The target is a KTSC domain-containing protein.

Target sequence: MPSSVIRAWNYDEAEQRLDVTFVSGKRYSYHEVPPPVAEGMREAFSKGSYFNRRIRDHFAFTEHRRRTSLAE

Starting binder sequence: MSEKEREEMNDAGATLYTELVHAGPSVEARKEIARITEEYIKKFKAKSAREFFSGLSEKEIDEAVRLFEEAIKEMQ

All structures and binding effects described here are computed predictions, and none has been measured.

## Variant 1

As a result of D to Y at position 11, V to D at position 21 and L to I at position 56, predicted affinity decreases sharply. In the parent sequence, D11 hydrogen-bonds to target S46 and the backbone of K47 and G48, V21 rests on target R56, and L56 grazes target N52. The variant has no reliable pose, so blaming the loss of aspartate's hydrogen bonds is only an inference.

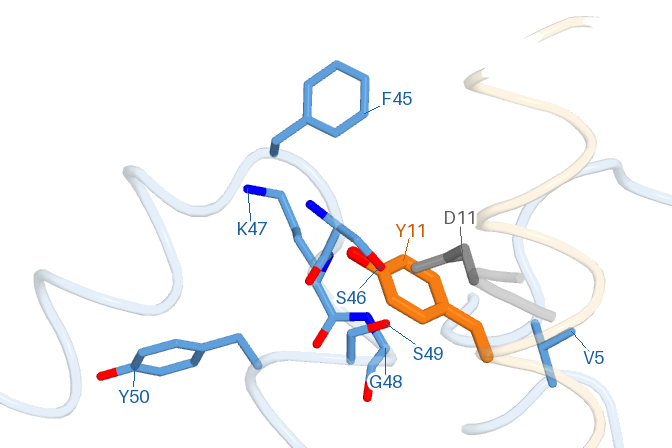
D to Y at position 11, overlaid on the parent pose near target S46, K47 and G48, with the old side chain gray, the new one orange and target residues blue. Here and below, any dashes link polar atoms that lie close in one sampled model; the discussion ignores those that don't recur across predictions.

## Variant 2

With E to P at position 7, the interface is predicted to bind about as well as before. Both side chains lie against target F45, suggesting that this contact from the binder's first helix needs no charge. The parent sequence keeps E7.

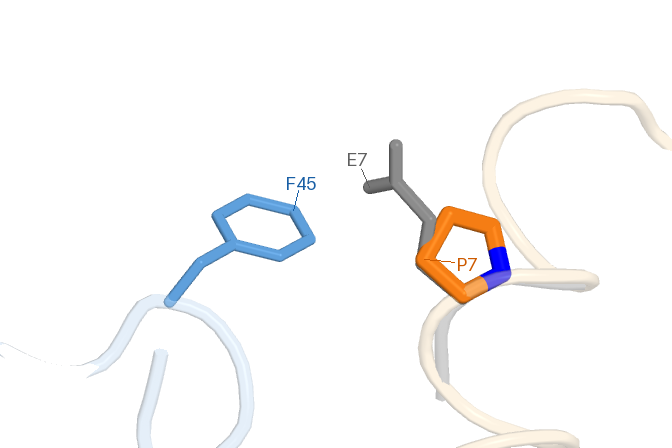
E to P at position 7, beside target F45.

## Variant 3

With E to L at position 7, S to N at position 26 and A to D at position 29, the modelled grip is tighter than before. L7 keeps the contact with target F45 and adds M1, both suitable hydrophobic partners. Positions 26 and 29 previously had no stable contacts. Now N26 grazes target R65, while D29, on the second helix, forms salt bridges with target K26 and R65 despite the nearby negative E63. Binder Y40 also gains a hydrogen bond to the target's S4 backbone. The contributions cannot be separated, and all three substitutions enter the parent sequence.

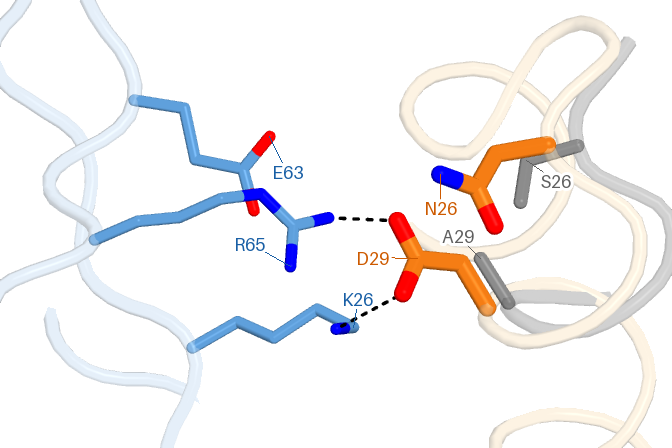
A to D at position 29 and S to N at position 26, with target K26, E63 and R65.

## Variant 4

The variant with L to I at position 7 and E to K at position 19 is predicted to be a much weaker binder than the parent sequence. It cannot be placed reliably on the target. The parent's L7 touches target M1 and F45, and its E19 lies against target F22 and hydrogen-bonds to S24. Reversing the charge may disrupt that site, though isoleucine could also contribute.

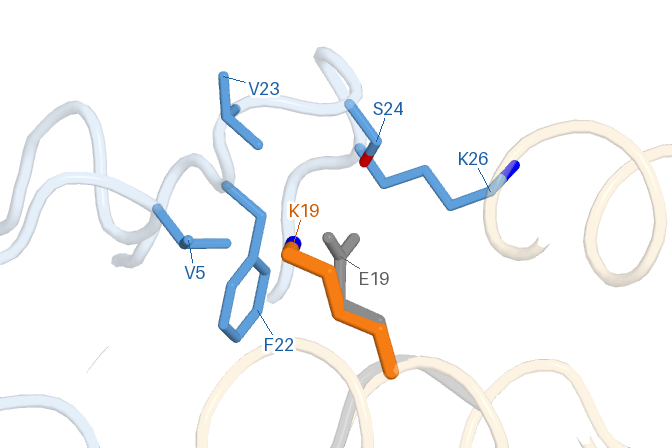
E to K at position 19, overlaid on the parent pose near target F22, S24 and K26.

## Variant 5

As a result of A to H at position 12 and L to Y at position 16, computed affinity decreases. H12 presses on target V5, which A12 only brushed, while position 16 shifts from target V5 to V23. Binder Y40 loses its hold on target S4 and V5, suggesting that the larger residues displace it.

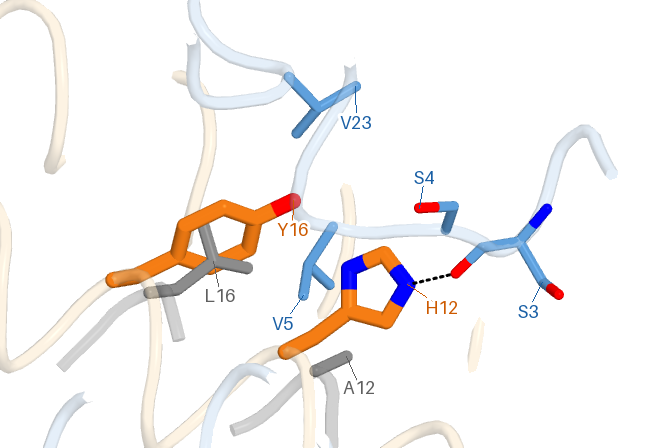
A to H at position 12 and L to Y at position 16, with target S4, V5 and V23.

## Variant 6

With T to Y at position 15, the interface is predicted to bind worse. Tyrosine keeps threonine's contacts with target V5, I6 and F22, adds K47, G48 and F51, and hydrogen-bonds to the K47 backbone. However, binder D11 and Y40 lose hydrogen bonds to target S3 and S4, respectively. The ring may gain its contacts by pushing its neighbours out of place.

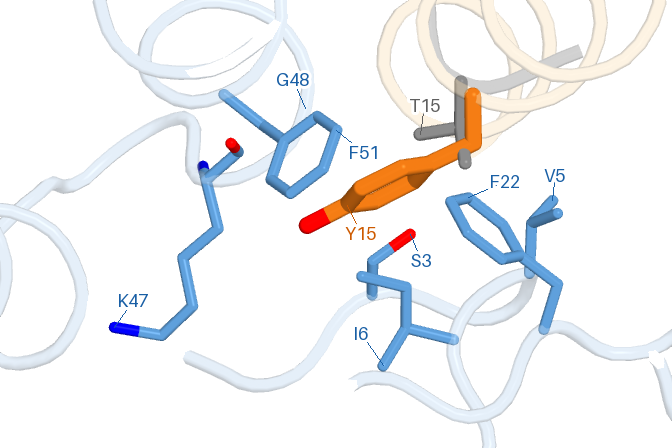
T to Y at position 15, among target V5, I6, F22, K47 and F51.

## Variant 7

With L to V at position 7, L to M at position 16 and Y to H at position 40, the predicted grip loosens. V7 retains target F45 but loses M1, and M16 leaves target V5 and only skims V23. H40 still meets target V5 but lacks the bond to the S4 backbone. Shorter side chains at 7 and 40 may not reach far enough, although neither is tested alone.

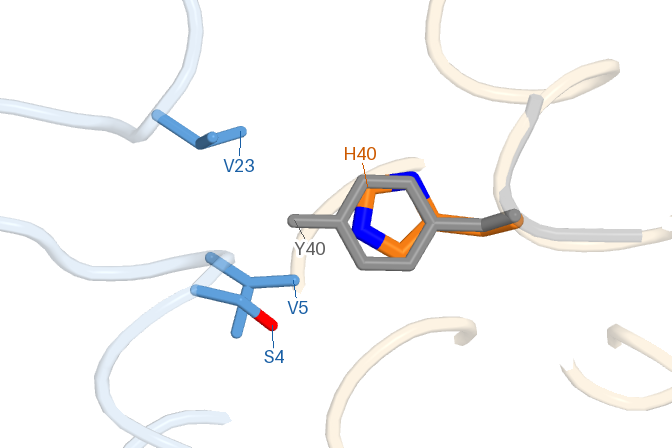
Y to H at position 40, with target S4, V5 and V23.

## Variant 8

The variant with D to A at position 11 and V to E at position 21 is a weaker predicted binder. Alanine's side chain cannot make D11's hydrogen bonds to target S3, S46 and the G48 backbone. E21 turns a packing contact with target R56 into a salt bridge, but sits near the target's negative D57. The new bridge apparently fails to offset these costs.

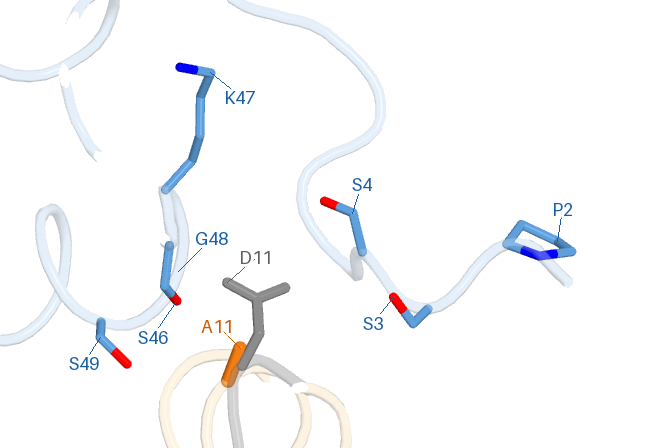
D to A at position 11, with target S3, S46, K47 and G48.

## Variant 9

As a result of Y to W at position 40 and E to W at position 60, predicted affinity decreases. W40 touches target V5 and V23 but lacks tyrosine's bond to the S4 backbone. W60 merely rests on target N52, whereas E60 hydrogen-bonds to it and pairs with target R56. At these positions, bulk seems a poor replacement for polar bonds.

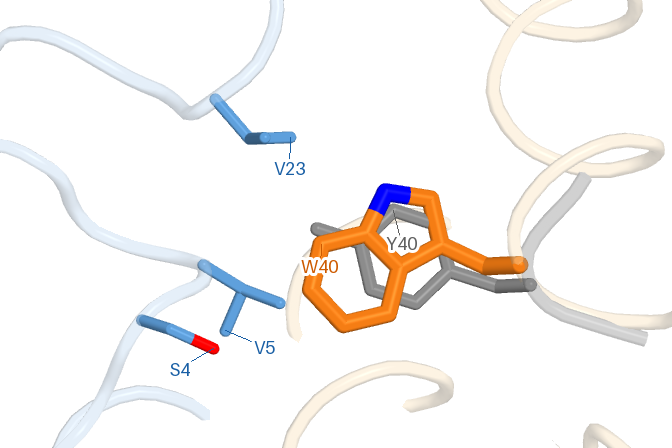
Y to W at position 40, with target S4, V5 and V23.

## Variant 10

With E to D at position 8, D to E at position 11 and N to H at position 26, the modelled interface binds worse. Positions 8 and 26 lose faint contacts with target M1 and R65, respectively. E11 keeps the bond to the target's G48 backbone but loses those to S3 and S46. Since its charge is unchanged, side-chain length plausibly matters here.

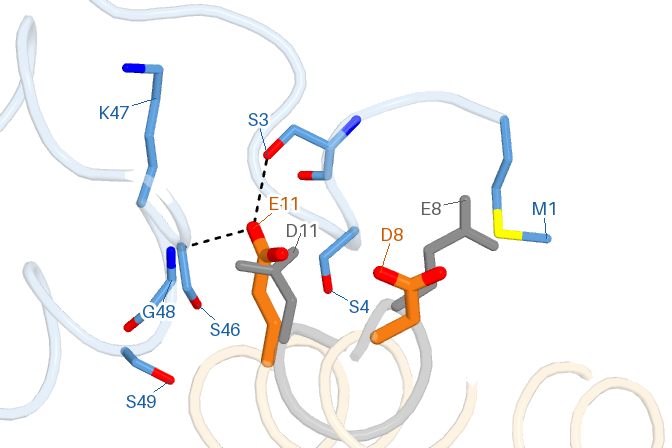
D to E at position 11 and E to D at position 8, with target M1, S3, S46 and G48.

## Variant 11

With T to A at position 15, the predicted grip is far tighter than before. Alanine touches only target V5, giving up I6 and F22. Elsewhere, binder D11 gains a hydrogen bond to the target's K47 backbone, T18 reaches target F22, and Y40 settles against target S4. A small side chain probably lets the first helix seat better, which also fits the decline with tyrosine. A15 joins the parent sequence.

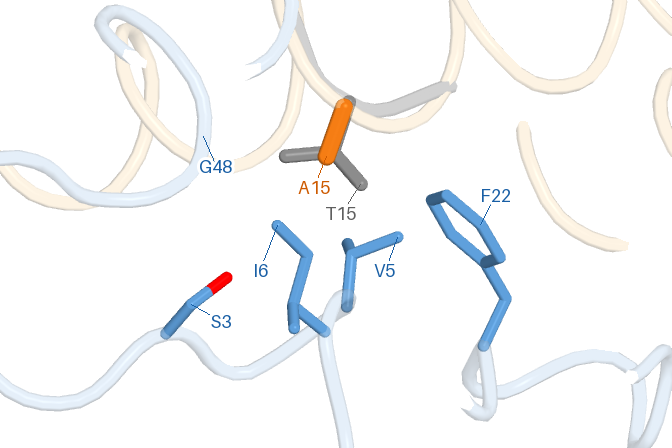
T to A at position 15, with target V5, I6 and F22.

## Variant 12

The variant with K to R at position 4 and Y to M at position 17 is a stronger predicted binder. R4 lies against target M1, where lysine made no lasting contact. M17 only brushes target N52 and R56, whereas Y17 packed against N52. The added M1 contact may help, but neither substitution is isolated. Both are carried forward.

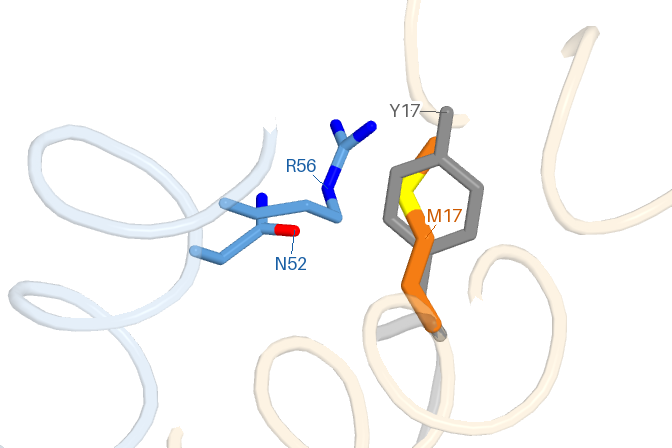
Y to M at position 17, with target N52 and R56.

## Variant 13

As a result of A to T at position 15 and S to T at position 48, computed affinity falls steeply. T15 regains target I6 and F22, but binder D11 loses its bond to target K47 and Y40 its packing against target S4. Binder position 48, in a loop, has no stable target contact either way. This largely reverses variant 11, pointing to position 15 as the likely cause.

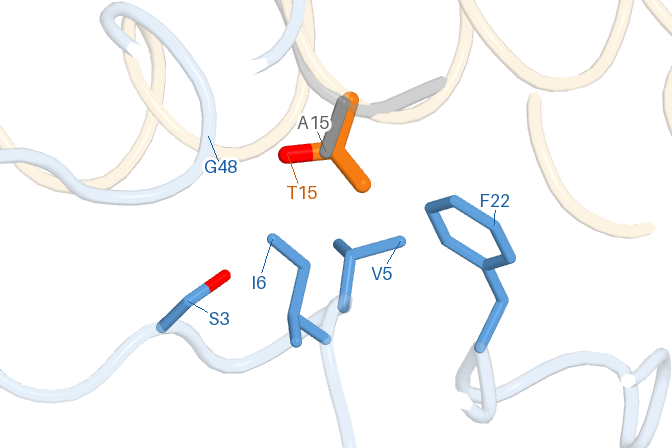
A to T at position 15, with target V5, I6 and F22.

## Variant 14

With I to H at position 36, the interface is expected to bind worse. Both residues touch target S24, so the local contact does not explain the result. Binder T18 loses packing against target F22, as does H22 against target Y30, suggesting that a change on the second helix can unsettle the first.

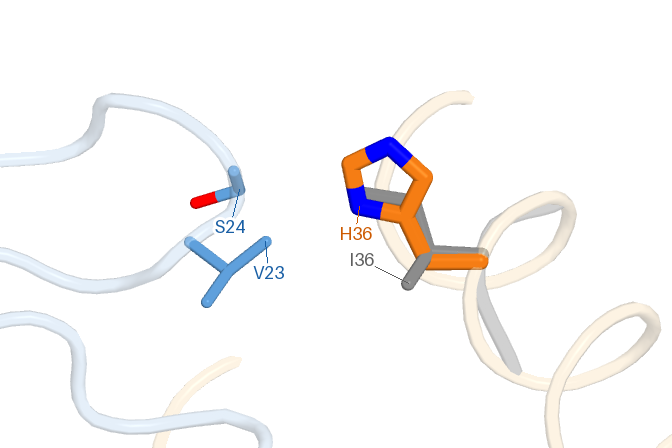
I to H at position 36, with target V23 and S24.

## Variant 15

With A to V at position 14, L to V at position 16 and I to A at position 33, the modelled grip is far looser. In the parent sequence, A14 meets target S49, L16 meets target V5, and I33 skims target S24 and K26. No dependable pose emerges for the variant. Crowding at position 14 and valine's weaker preference for helices are possible causes.

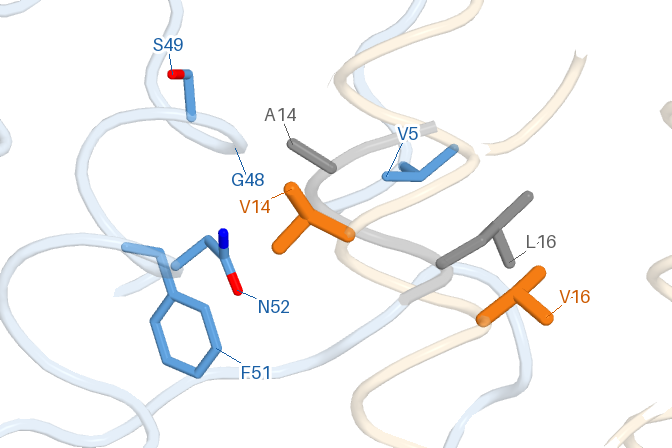
A to V at position 14 and L to V at position 16, with target V5, G48 and S49.

## Variant 16

The variant with E to V at position 19, D to L at position 29 and L to F at position 56 is a far weaker predicted binder. Its placement is uncertain. Hydrophobic side chains cannot reproduce E19's hydrogen bond to target S24 or D29's salt bridges to target K26 and R65, which may explain the drop. L56 only grazes target N52, but its replacement could matter too.

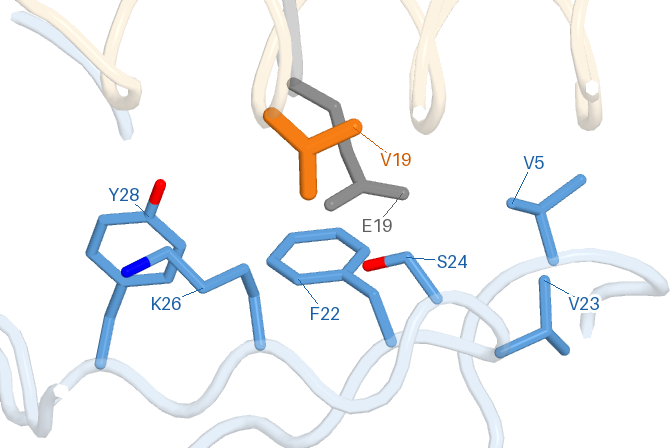
E to V at position 19, with target F22, S24 and K26.

## Variant 17

As a result of L to E at position 7 and K to N at position 43, predicted affinity decreases greatly. E7 loses target M1 and hardly reaches F45, while N43 loses lysine's faint contact with target S4. Binder R4 and D11 also lose their packing against target M1. Leucine may organize this cluster, though its effect is not isolated.

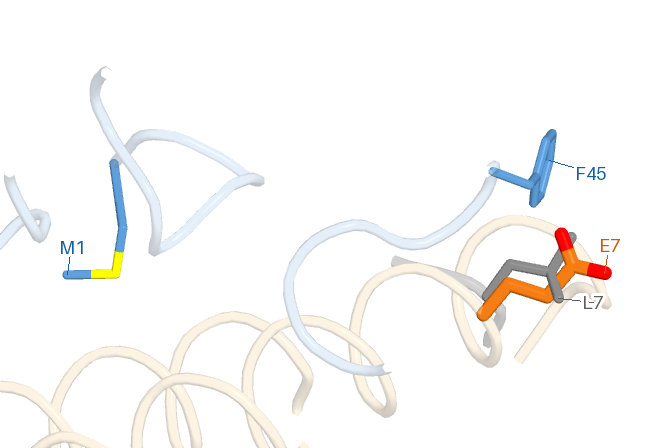
L to E at position 7, with target M1 and F45.

## Variant 18

With T to Y at position 18, the interface is predicted to bind far worse. Threonine fits among target F22, F51 and R56 and hydrogen-bonds to N52. The variant yields no trustworthy pose, but tyrosine is probably too large for this space.

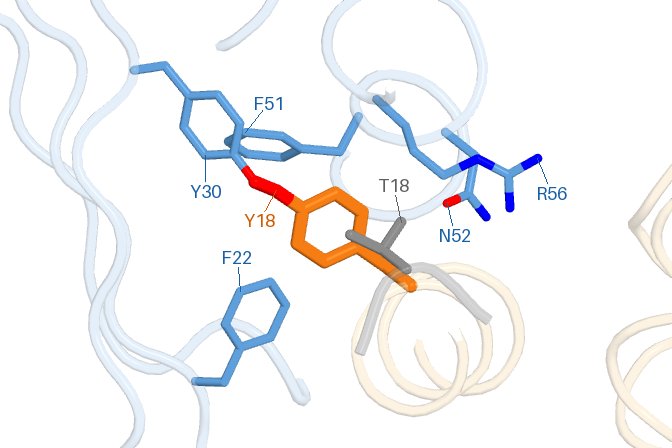
T to Y at position 18, with target F22, F51, N52 and R56.

## The resulting design

Variant 12 is the best design overall and is predicted to bind far better than the start. It carries R4, L7, A15, M17, N26 and D29, accumulated from variants 3, 11 and 12.

Final binder sequence: MSERERLEMNDAGAALMTELVHAGPNVEDRKEIARITEEYIKKFKAKSAREFFSGLSEKEIDEAVRLFEEAIKEMQ

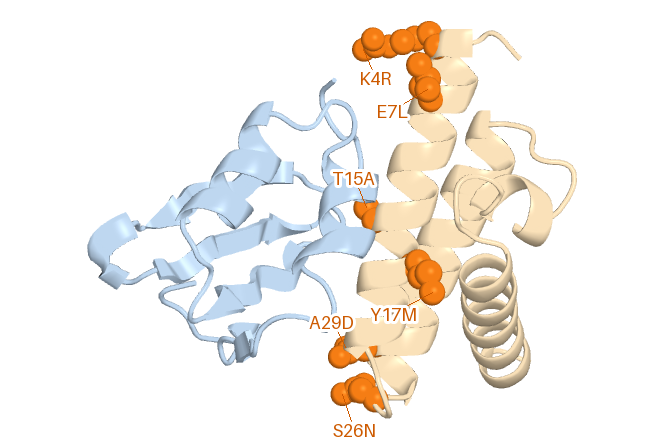
The whole final complex, with the target pale blue, the binder pale orange and side chains that differ from the start as orange spheres.

## What the target wants

The predictions favor a closely seated first helix. The clearest preference is for alanine at binder position 15, where larger residues touch more of the target yet fare worse. Nearby, they favor a short carboxylate at 11 for target S3, S46 and the K47 and G48 backbone, a compact threonine at 18 for target F22 and N52, and glutamate at 19 for target S24. Leucine at 7 covers target M1 and F45, with R4 also meeting M1. Binder H22 contacts target Y28, Y30 and F61, but is never varied.

On the second helix, the predictions favor aspartate at 29 for target K26 and R65, isoleucine over histidine at 36, and tyrosine at 40 for target S4 and V5. Binder E60 adds polar bonds to target N52 and R56. Apart from positions 15, 18 and 36, these preferences rest on combined substitutions and are less certain.

The predictions disfavor added bulk at 15 or 18, replacing the acids at 11, 19, 29 or 60, and gaining contacts at the expense of existing hydrogen bonds.